Scientist: The target is a putative beta-lactamase-inhibitor-like PepSY-like domain-containing protein: MKNVLLLFVFLCSGYLMAQEGIAMKEVVTPPEVVRFAFEKQYPNKTAVWAMEYVGDDNDEMRYEAKFNLTTKTKALSVYDNLGNLKATETQIPLSQLPPKAQAYLKQNYPAKAIREIAIVVDDKNKTTYEVGIEKKTKFYDVVFDKNGGFDVIIQKD

The starting nanobody, numbered sequentially along its chain, is: QVQLVESGGGLVQPGGSLRLSCAASGFTFHLRHMNWVRQPPGKGLEWVSGILPGDVIKTYADSVEGRFTIIRDNDKKMVYLQMTSLKTEDTAVYYCAREWFPGDDGGPEGQGVEGQGTQVTVSS

Modelled complex:
Amino acid sequence: MKNVLLLFVFLCSGYLMAQEGIAMKEVVTPPEVVRFAFEKQYPNKTAVWAMEYVGDDNDEMRYEAKFNLTTKTKALSVYDNLGNLKATETQIPLSQLPPKAQAYLKQNYPAKAIREIAIVVDDKNKTTYEVGIEKKTKFYDVVFDKNGGFDVIIQKD
Amino acid sequence: QVQLVESGGGLVQPGGSLRLSCAASGFTFHLRHMNWVRQPPGKGLEWVSGILPGDVIKTYADSVEGRFTIIRDNDKKMVYLQMTSLKTEDTAVYYCAREWFPGDDGGPEGQGVEGQGTQVTVSS
């Protein structure tokens, strides 16, 4: 039951610029079936691949294709080991977060602590927002539901 | 087996309104960015509008912002373009597209269009 929430918490690895030290996921070469799935969807894009284990027992593999959707917008596509698309993550500006999430961030963090922000949609059509926070060399993901309600904070280091 | 079928185009006068529709099949619709692109007479493709997978985040080219609205219905696998205050320069064939990837210079990259498009003609 709780493994669905854990899956989404680990997908916001897109906080890479200020959080390059927390991009602790292995850079990998994906299986061919996964690479082909990405190339079919994005024939002219080049991804940097990472892998993580998810699920209650950390026994489900996920491959993450990080790429530039445009020169200004980073994206991440998440596949299982069979090449099925499980989630997408797209970088968005702070102004595109729900107002409730914007208010929470303003109340709890200085602006300079806020790193990359993303909208995440999974294969069950669940939407969340993930916000990278760097505070005193520690990195966190703050997760909001689709209405901007606070859900969870995950420490990445 | 991907299909994108555009409809709803027509002849309208300047200042008029029109609603374009796009029926999608053959892919996981709700996980994809959906876009409208257009091809004016004698010109290349230009991006018009996009909508991210969550159906909330919408983007528009400067030339149409405030006049056009993109809408998606994930249950029906439909994308719409509501156009108002139409101008003669909006005359084009309109296509819906999955993740459209213009280059930094604003040109289309890679995939091209997948549907037949729908003609919009704005003429006085």

Colleague: Every structure and effect here is a computed prediction, with nothing measured in a lab.

Scientist: What happens with the binder swaps arginine 32 to glutamine and proline 53 to serine? The arginine rests against target Gln41, the proline against target Val121.

Colleague: The predicted effect is strongly positive, and this candidate becomes the reference. Gln32 adds a hydrogen bond to the backbone of Gln41, while Ser53 stays against Val121. Binder Arg98 also gains a hydrogen bond to the target's Lys40 backbone. These bonds may explain the gain, though neither swap can be credited separately.

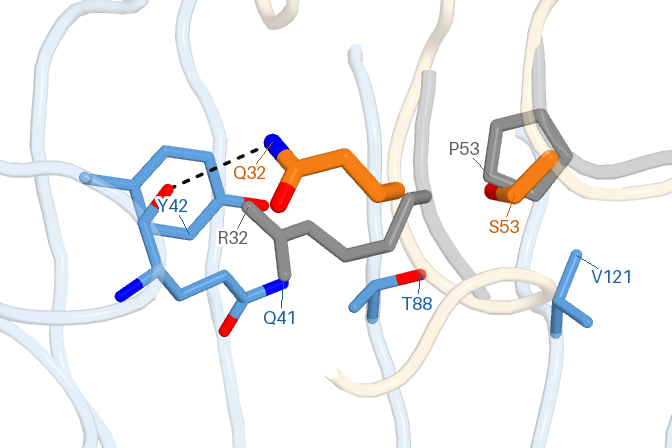
Arginine 32 to glutamine and proline 53 to serine, old side chains gray and new orange, with target Gln41, Tyr42, Thr88 and Val121 in blue. Each close-up shows one of several predicted models, with close polar atoms joined by dashes; the text follows the consensus of the predictions, so the two can differ.

Scientist: How about histidine 33 to leucine? The histidine touches target Thr90 and hydrogen-bonds to it.

Colleague: That scores far below the reference, with no reliable placement of the binder. Leucine has neither a flat ring nor polar atoms, and this site probably needs one or both.

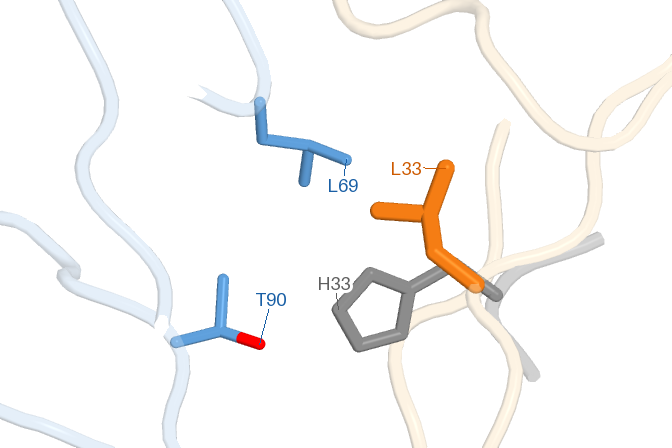
Histidine 33 to leucine, with target Leu69 and Thr90.

Scientist: And serine 53 to aspartate with threonine 59 to leucine? The serine contacts target Val121, and the threonine only grazes target Gln96.

Colleague: The predicted effect is strongly negative, and the complex becomes uncertain. A charge beside nonpolar Val121 could be costly, although Leu59 may contribute.

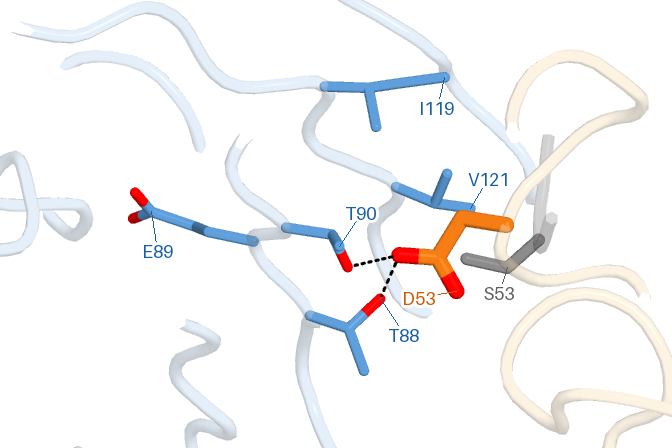
Serine 53 to aspartate, with target Thr88, Glu89, Thr90, Ile119 and Val121.

Scientist: What about serine 53 to leucine and glutamine 111 to lysine? The old residues touch target Val121 and Pro43, respectively.

Colleague: This candidate scores below the reference. Leu53 reaches target Thr88 as well as Val121, and Lys111 lies against target Asn44 instead of Pro43. Position 53 may have little room for a larger side chain, but the lysine could also be responsible.

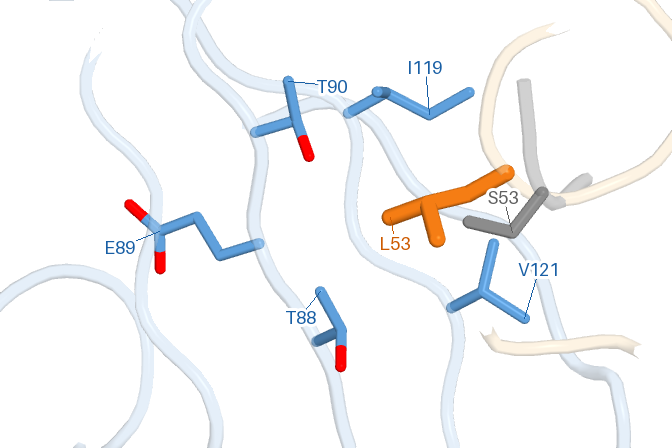
Serine 53 to leucine, near target Thr88, Thr90 and Val121.

Scientist: Take histidine 30 to arginine with histidine 33 to tyrosine. His30 hydrogen-bonds to the target's Asp122 backbone and touches its Asp123 and Asn125, while His33 bonds to target Thr90.

Colleague: The predicted effect is about neutral, so the reference stays. Arg30 keeps only Asp123, and Tyr33 trades Thr90 for target Tyr42 and Leu69. Since leucine fares so poorly at 33, a ring with a polar group may matter more than the particular bond to Thr90.

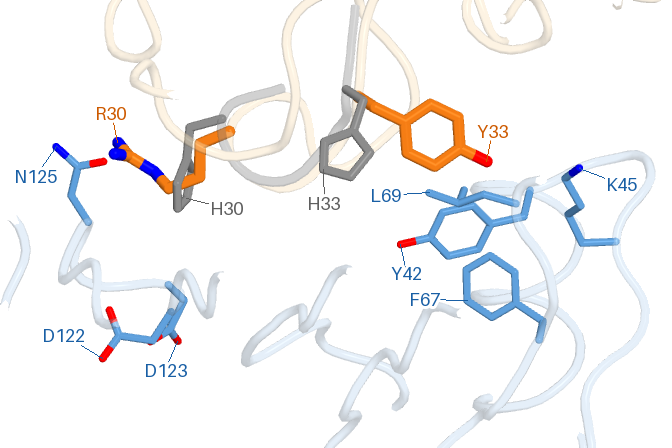
Histidine 30 to arginine and histidine 33 to tyrosine, with target Tyr42, Leu69, Asp122, Asp123 and Asn125.

Scientist: Binder Asp104 forms a salt bridge with target Lys72. What does aspartate 104 to phenylalanine do?

Colleague: It scores far above the reference and takes its place. The salt bridge goes, and the ring settles against target Ile92, Pro93 and Gln96. Covering this largely nonpolar patch is probably worth more than a charge pair that competes with water. Binder Glu99 also gains a hydrogen bond to target Asn44.

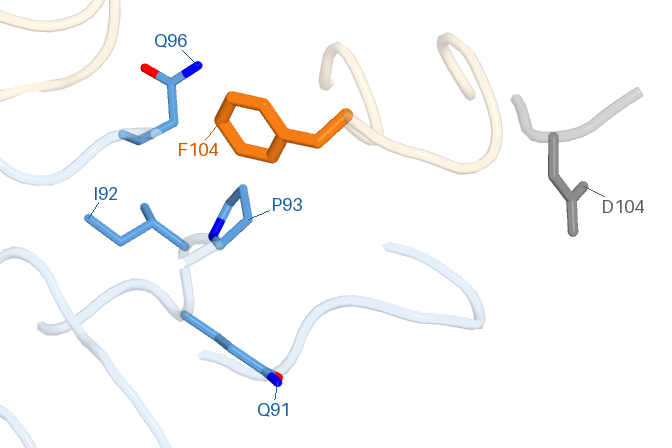
Aspartate 104 to phenylalanine, the old binder overlaid on the new pose, with target Gln91, Ile92, Pro93 and Gln96.

Scientist: What of glutamine 32 to tyrosine plus phenylalanine 101 to proline? Gln32 hydrogen-bonds to target Gln41, and Phe101 lies against target Leu69, Thr70, Thr73 and Thr90.

Colleague: The pair falls far below the reference, and no dependable pose emerges. Proline removes a broad aromatic surface and constrains the loop, a plausible cause, though the bulkier Tyr32 may also interfere.

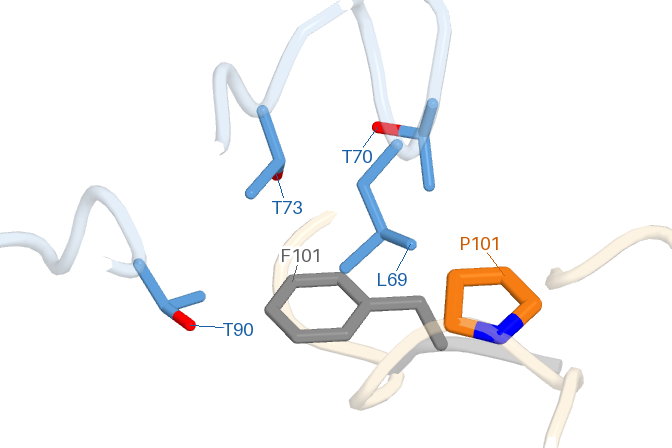
Phenylalanine 101 to proline, with target Leu69, Thr70, Thr73 and Thr90.

Scientist: And serine 53 to proline with glutamate 109 to alanine? Ser53 touches target Val121, while Glu109 touches target Thr70 and hydrogen-bonds to the neighbouring Thr71.

Colleague: They score about level with the reference, and neither is kept. Pro53 adds contact with target Thr88, while Ala109 has no lasting partner. A gain might offset a loss, or both swaps might matter little.

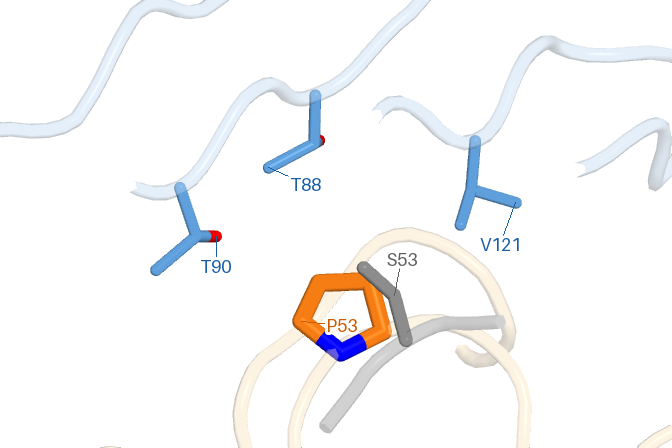
Serine 53 to proline, with target Thr88, Thr90 and Val121.

Scientist: Consider leucine 31 to phenylalanine and glutamine 32 to arginine. Leu31 sits among target Leu85, Thr88, Val121 and Asp122, and Gln32 bonds to target Gln41.

Colleague: The predicted effect is negative. Phe31 additionally reaches target Lys86, Ala87 and Asp123, and Arg32 bonds to the Gln41 backbone. However, binder Thr28 and Arg98 lose hydrogen bonds to target Gln41 and Lys40, respectively. The added bulk may displace these neighbours.

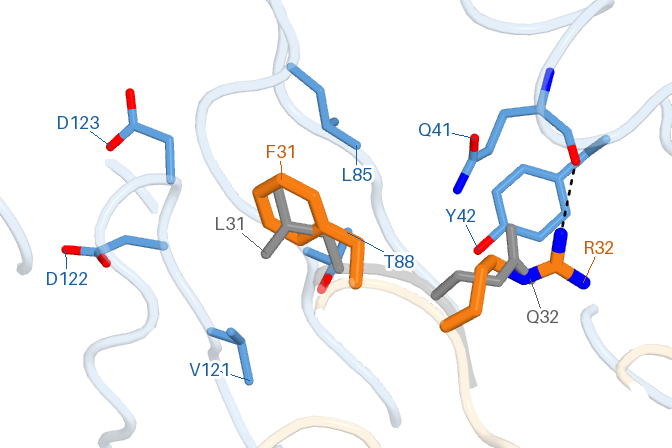
Leucine 31 to phenylalanine and glutamine 32 to arginine, with target Gln41, Tyr42, Leu85 and Val121.

Scientist: What about leucine 31 to aspartate with aspartate 55 to isoleucine? Leu31 occupies that same patch, and Asp55 has no consistent target contact.

Colleague: This scores far below the reference, without a trustworthy pose. Burying a carboxylate between target Leu85 and Val121 is likely unfavorable, though the effect of Ile55 is not separated out.

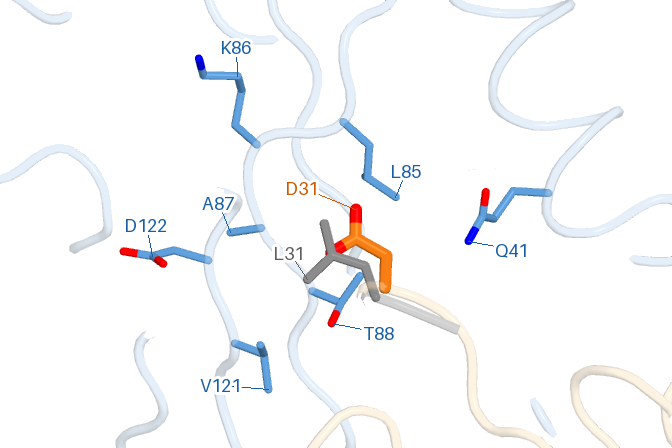
Leucine 31 to aspartate, overlaid on the earlier design's pose, with target Leu85, Thr88, Val121 and Asp122.

Scientist: And leucine 31 to arginine with phenylalanine 104 to serine? The leucine covers the target's Leu85 and Val121 patch, the phenylalanine its Ile92, Pro93 and Gln96.

Colleague: The predicted effect is sharply negative, leaving the binder's position unresolved. Both swaps put polar groups where nonpolar side chains meet the target, so either could explain it.

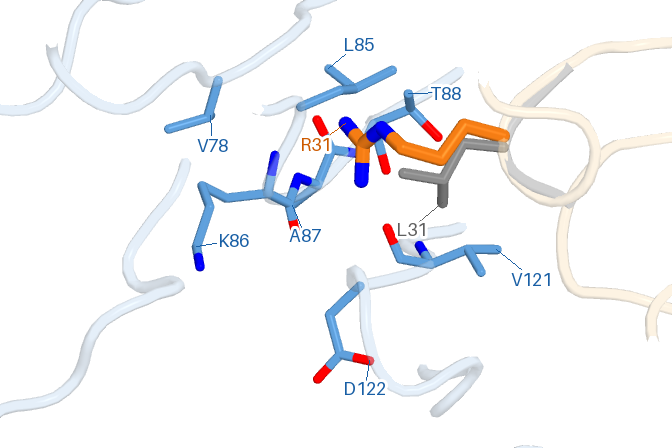
Leucine 31 to arginine, overlaid on the earlier design's pose, with target Leu85, Lys86, Val121 and Asp122.

Scientist: Binder Gly54 just brushes target Val121 and Thr127. How does glycine 54 to methionine fare?

Colleague: It lands far below the reference. Met54 presses against Val121, but binder His30 loses its hydrogen bond to the target's Asp122 backbone and its contact with Asp123. Glycine's small size or backbone freedom probably lets the adjacent loop seat properly.

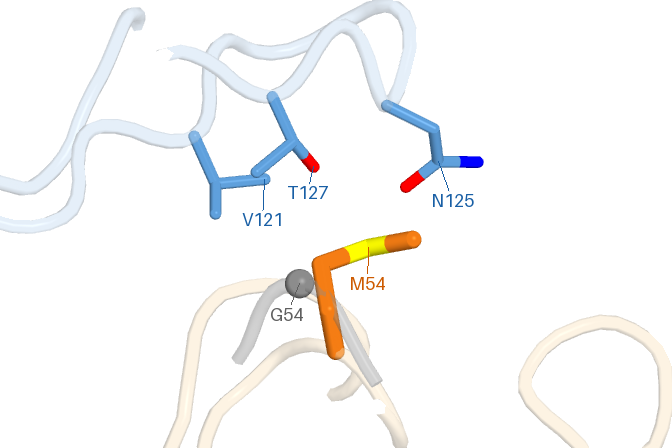
Glycine 54 to methionine, with target Val121, Asn125 and Thr127.

Scientist: What about serine 53 to arginine and isoleucine 57 to valine? Ser53 meets target Val121, and Ile57 meets target Ile92, Gln96 and Ile119.

Colleague: There is a large negative predicted effect, and no clear arrangement of the complex. A long, charged residue may fit poorly at 53, while the shorter valine could weaken nonpolar packing.

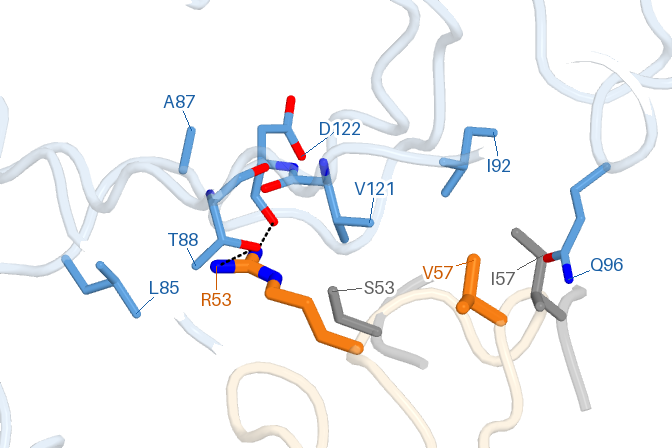
Serine 53 to arginine and isoleucine 57 to valine, with target Thr88, Ile92, Gln96 and Val121.

Scientist: Take histidine 33 to methionine with phenylalanine 104 to methionine. His33 touches target Leu69 and bonds to target Thr90, while Phe104 covers target Ile92, Pro93 and Gln96.

Colleague: The candidate scores far below the reference. Met33 retains only Leu69, Met104 finds no stable contact, and binder Thr28 and Gln32 lose their hydrogen bonds to target Gln41. Flexible chains seem to be poor substitutes for one or both rings.

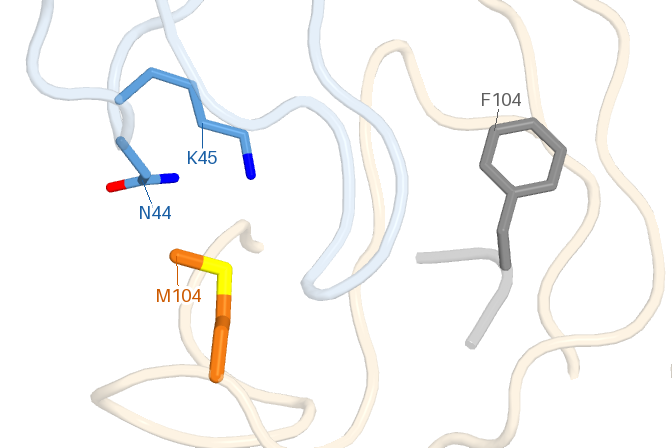
Phenylalanine 104 to methionine, the old binder overlaid on the new pose, with target Asn44 and Lys45.

Scientist: And arginine 98 to glutamate with phenylalanine 104 to tryptophan? Arg98 hydrogen-bonds to the target backbone at Lys40 and Gln41, and Phe104 rests on the target's Ile92 patch.

Colleague: The predicted effect is negative. Trp104 holds the patch, adding contact with target Thr73 and a hydrogen bond to the target's Gln91 backbone, but Glu98 disengages. Glutamate cannot donate hydrogen bonds to backbone carbonyls, which may explain the drop. The effect of tryptophan alone is unknown.

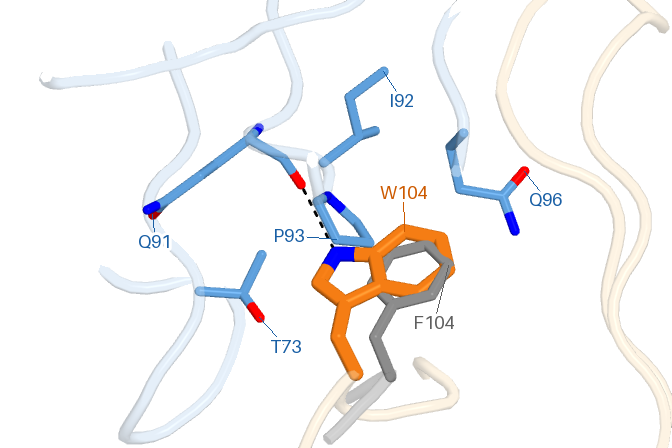
Phenylalanine 104 to tryptophan, with target Thr73, Gln91, Ile92, Pro93 and Gln96.

Scientist: How about serine 53 to proline with glycine 107 to aspartate? The serine touches target Val121, and the glycine has no regular partner on the target.

Colleague: This scores above the reference and replaces it. Pro53 adds target Thr88, and binder Leu31 gains a backbone hydrogen bond to that residue, while Asp107 makes no steady contact. Proline may brace the loop, but it gives no net gain alongside Ala109, so the contacts don't settle which swap helps.

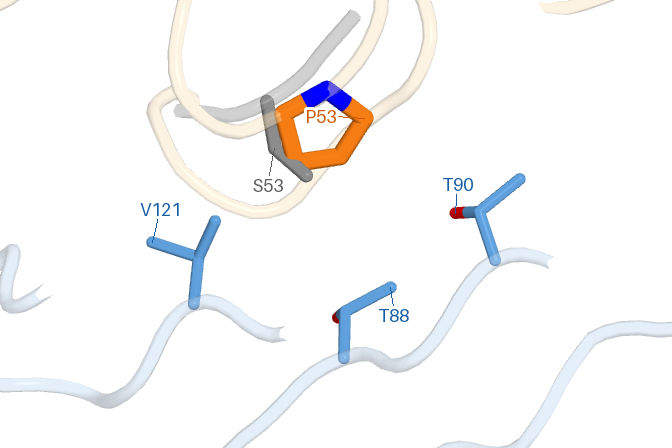
Serine 53 to proline, beside target Thr88, Thr90 and Val121.

Scientist: What does phenylalanine 104 to isoleucine do? The ring still touches target Ile92, Pro93 and Gln96.

Colleague: The predicted effect is strongly negative. Ile104 keeps Ile92 and Pro93 but loses Gln96. Being nonpolar is apparently not enough, and the ring's reach and flat shape probably matter.

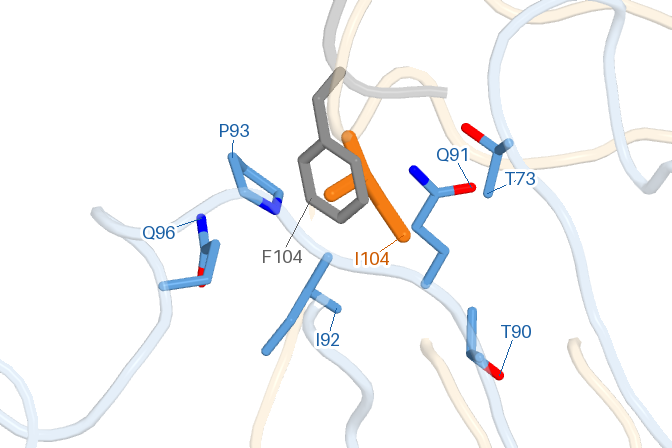
Phenylalanine 104 to isoleucine, with target Ile92, Pro93 and Gln96.

Scientist: Which design is best overall?

Colleague: It carries arginine 32 to glutamine, aspartate 104 to phenylalanine and glycine 107 to aspartate, with the original Pro53 restored. It scores far above the start, with a confidently predicted interface: QVQLVESGGGLVQPGGSLRLSCAASGFTFHLQHMNWVRQPPGKGLEWVSGILPGDVIKTYADSVEGRFTIIRDNDKKMVYLQMTSLKTEDTAVYYCAREWFPGFDGDPEGQGVEGQGTQVTVSS

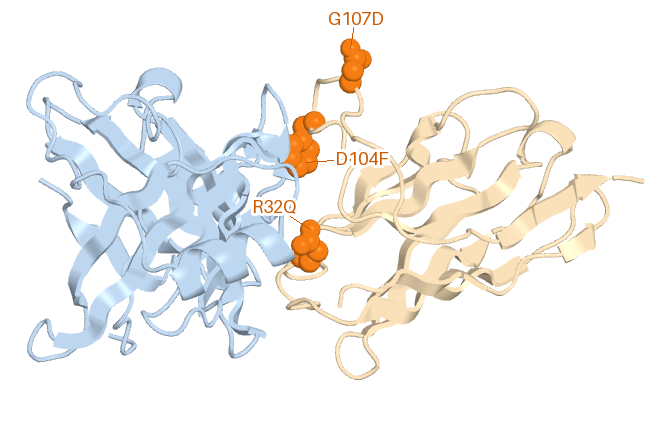
The whole final complex, target pale blue and binder pale orange, with side chains that differ from the start as orange spheres.

Scientist: So what does this target want from a binder?

Colleague: The predictions most clearly favor phenylalanine at binder position 104, against target Ile92, Pro93 and Gln96. They also favor a polar ring at 33, near target Leu69 and Thr90, and glycine at 54.

Paired swaps give less certain support to the rest. For packing, the predictions favor binder Leu31 between target Leu85 and Val121, Phe101 on target Leu69, Ile57 by target Ile119, and a compact proline or serine at 53. For hydrogen bonds, they favor donors such as binder Gln32 and Arg98 facing the target helix at Lys40 and Gln41.

They argue against charge or extra bulk at 31 and 53, methionine at 54, an acid at 98, and losing the rings at 33, 101 or 104. Extra contacts from a larger side chain tend not to pay when existing hydrogen bonds are lost.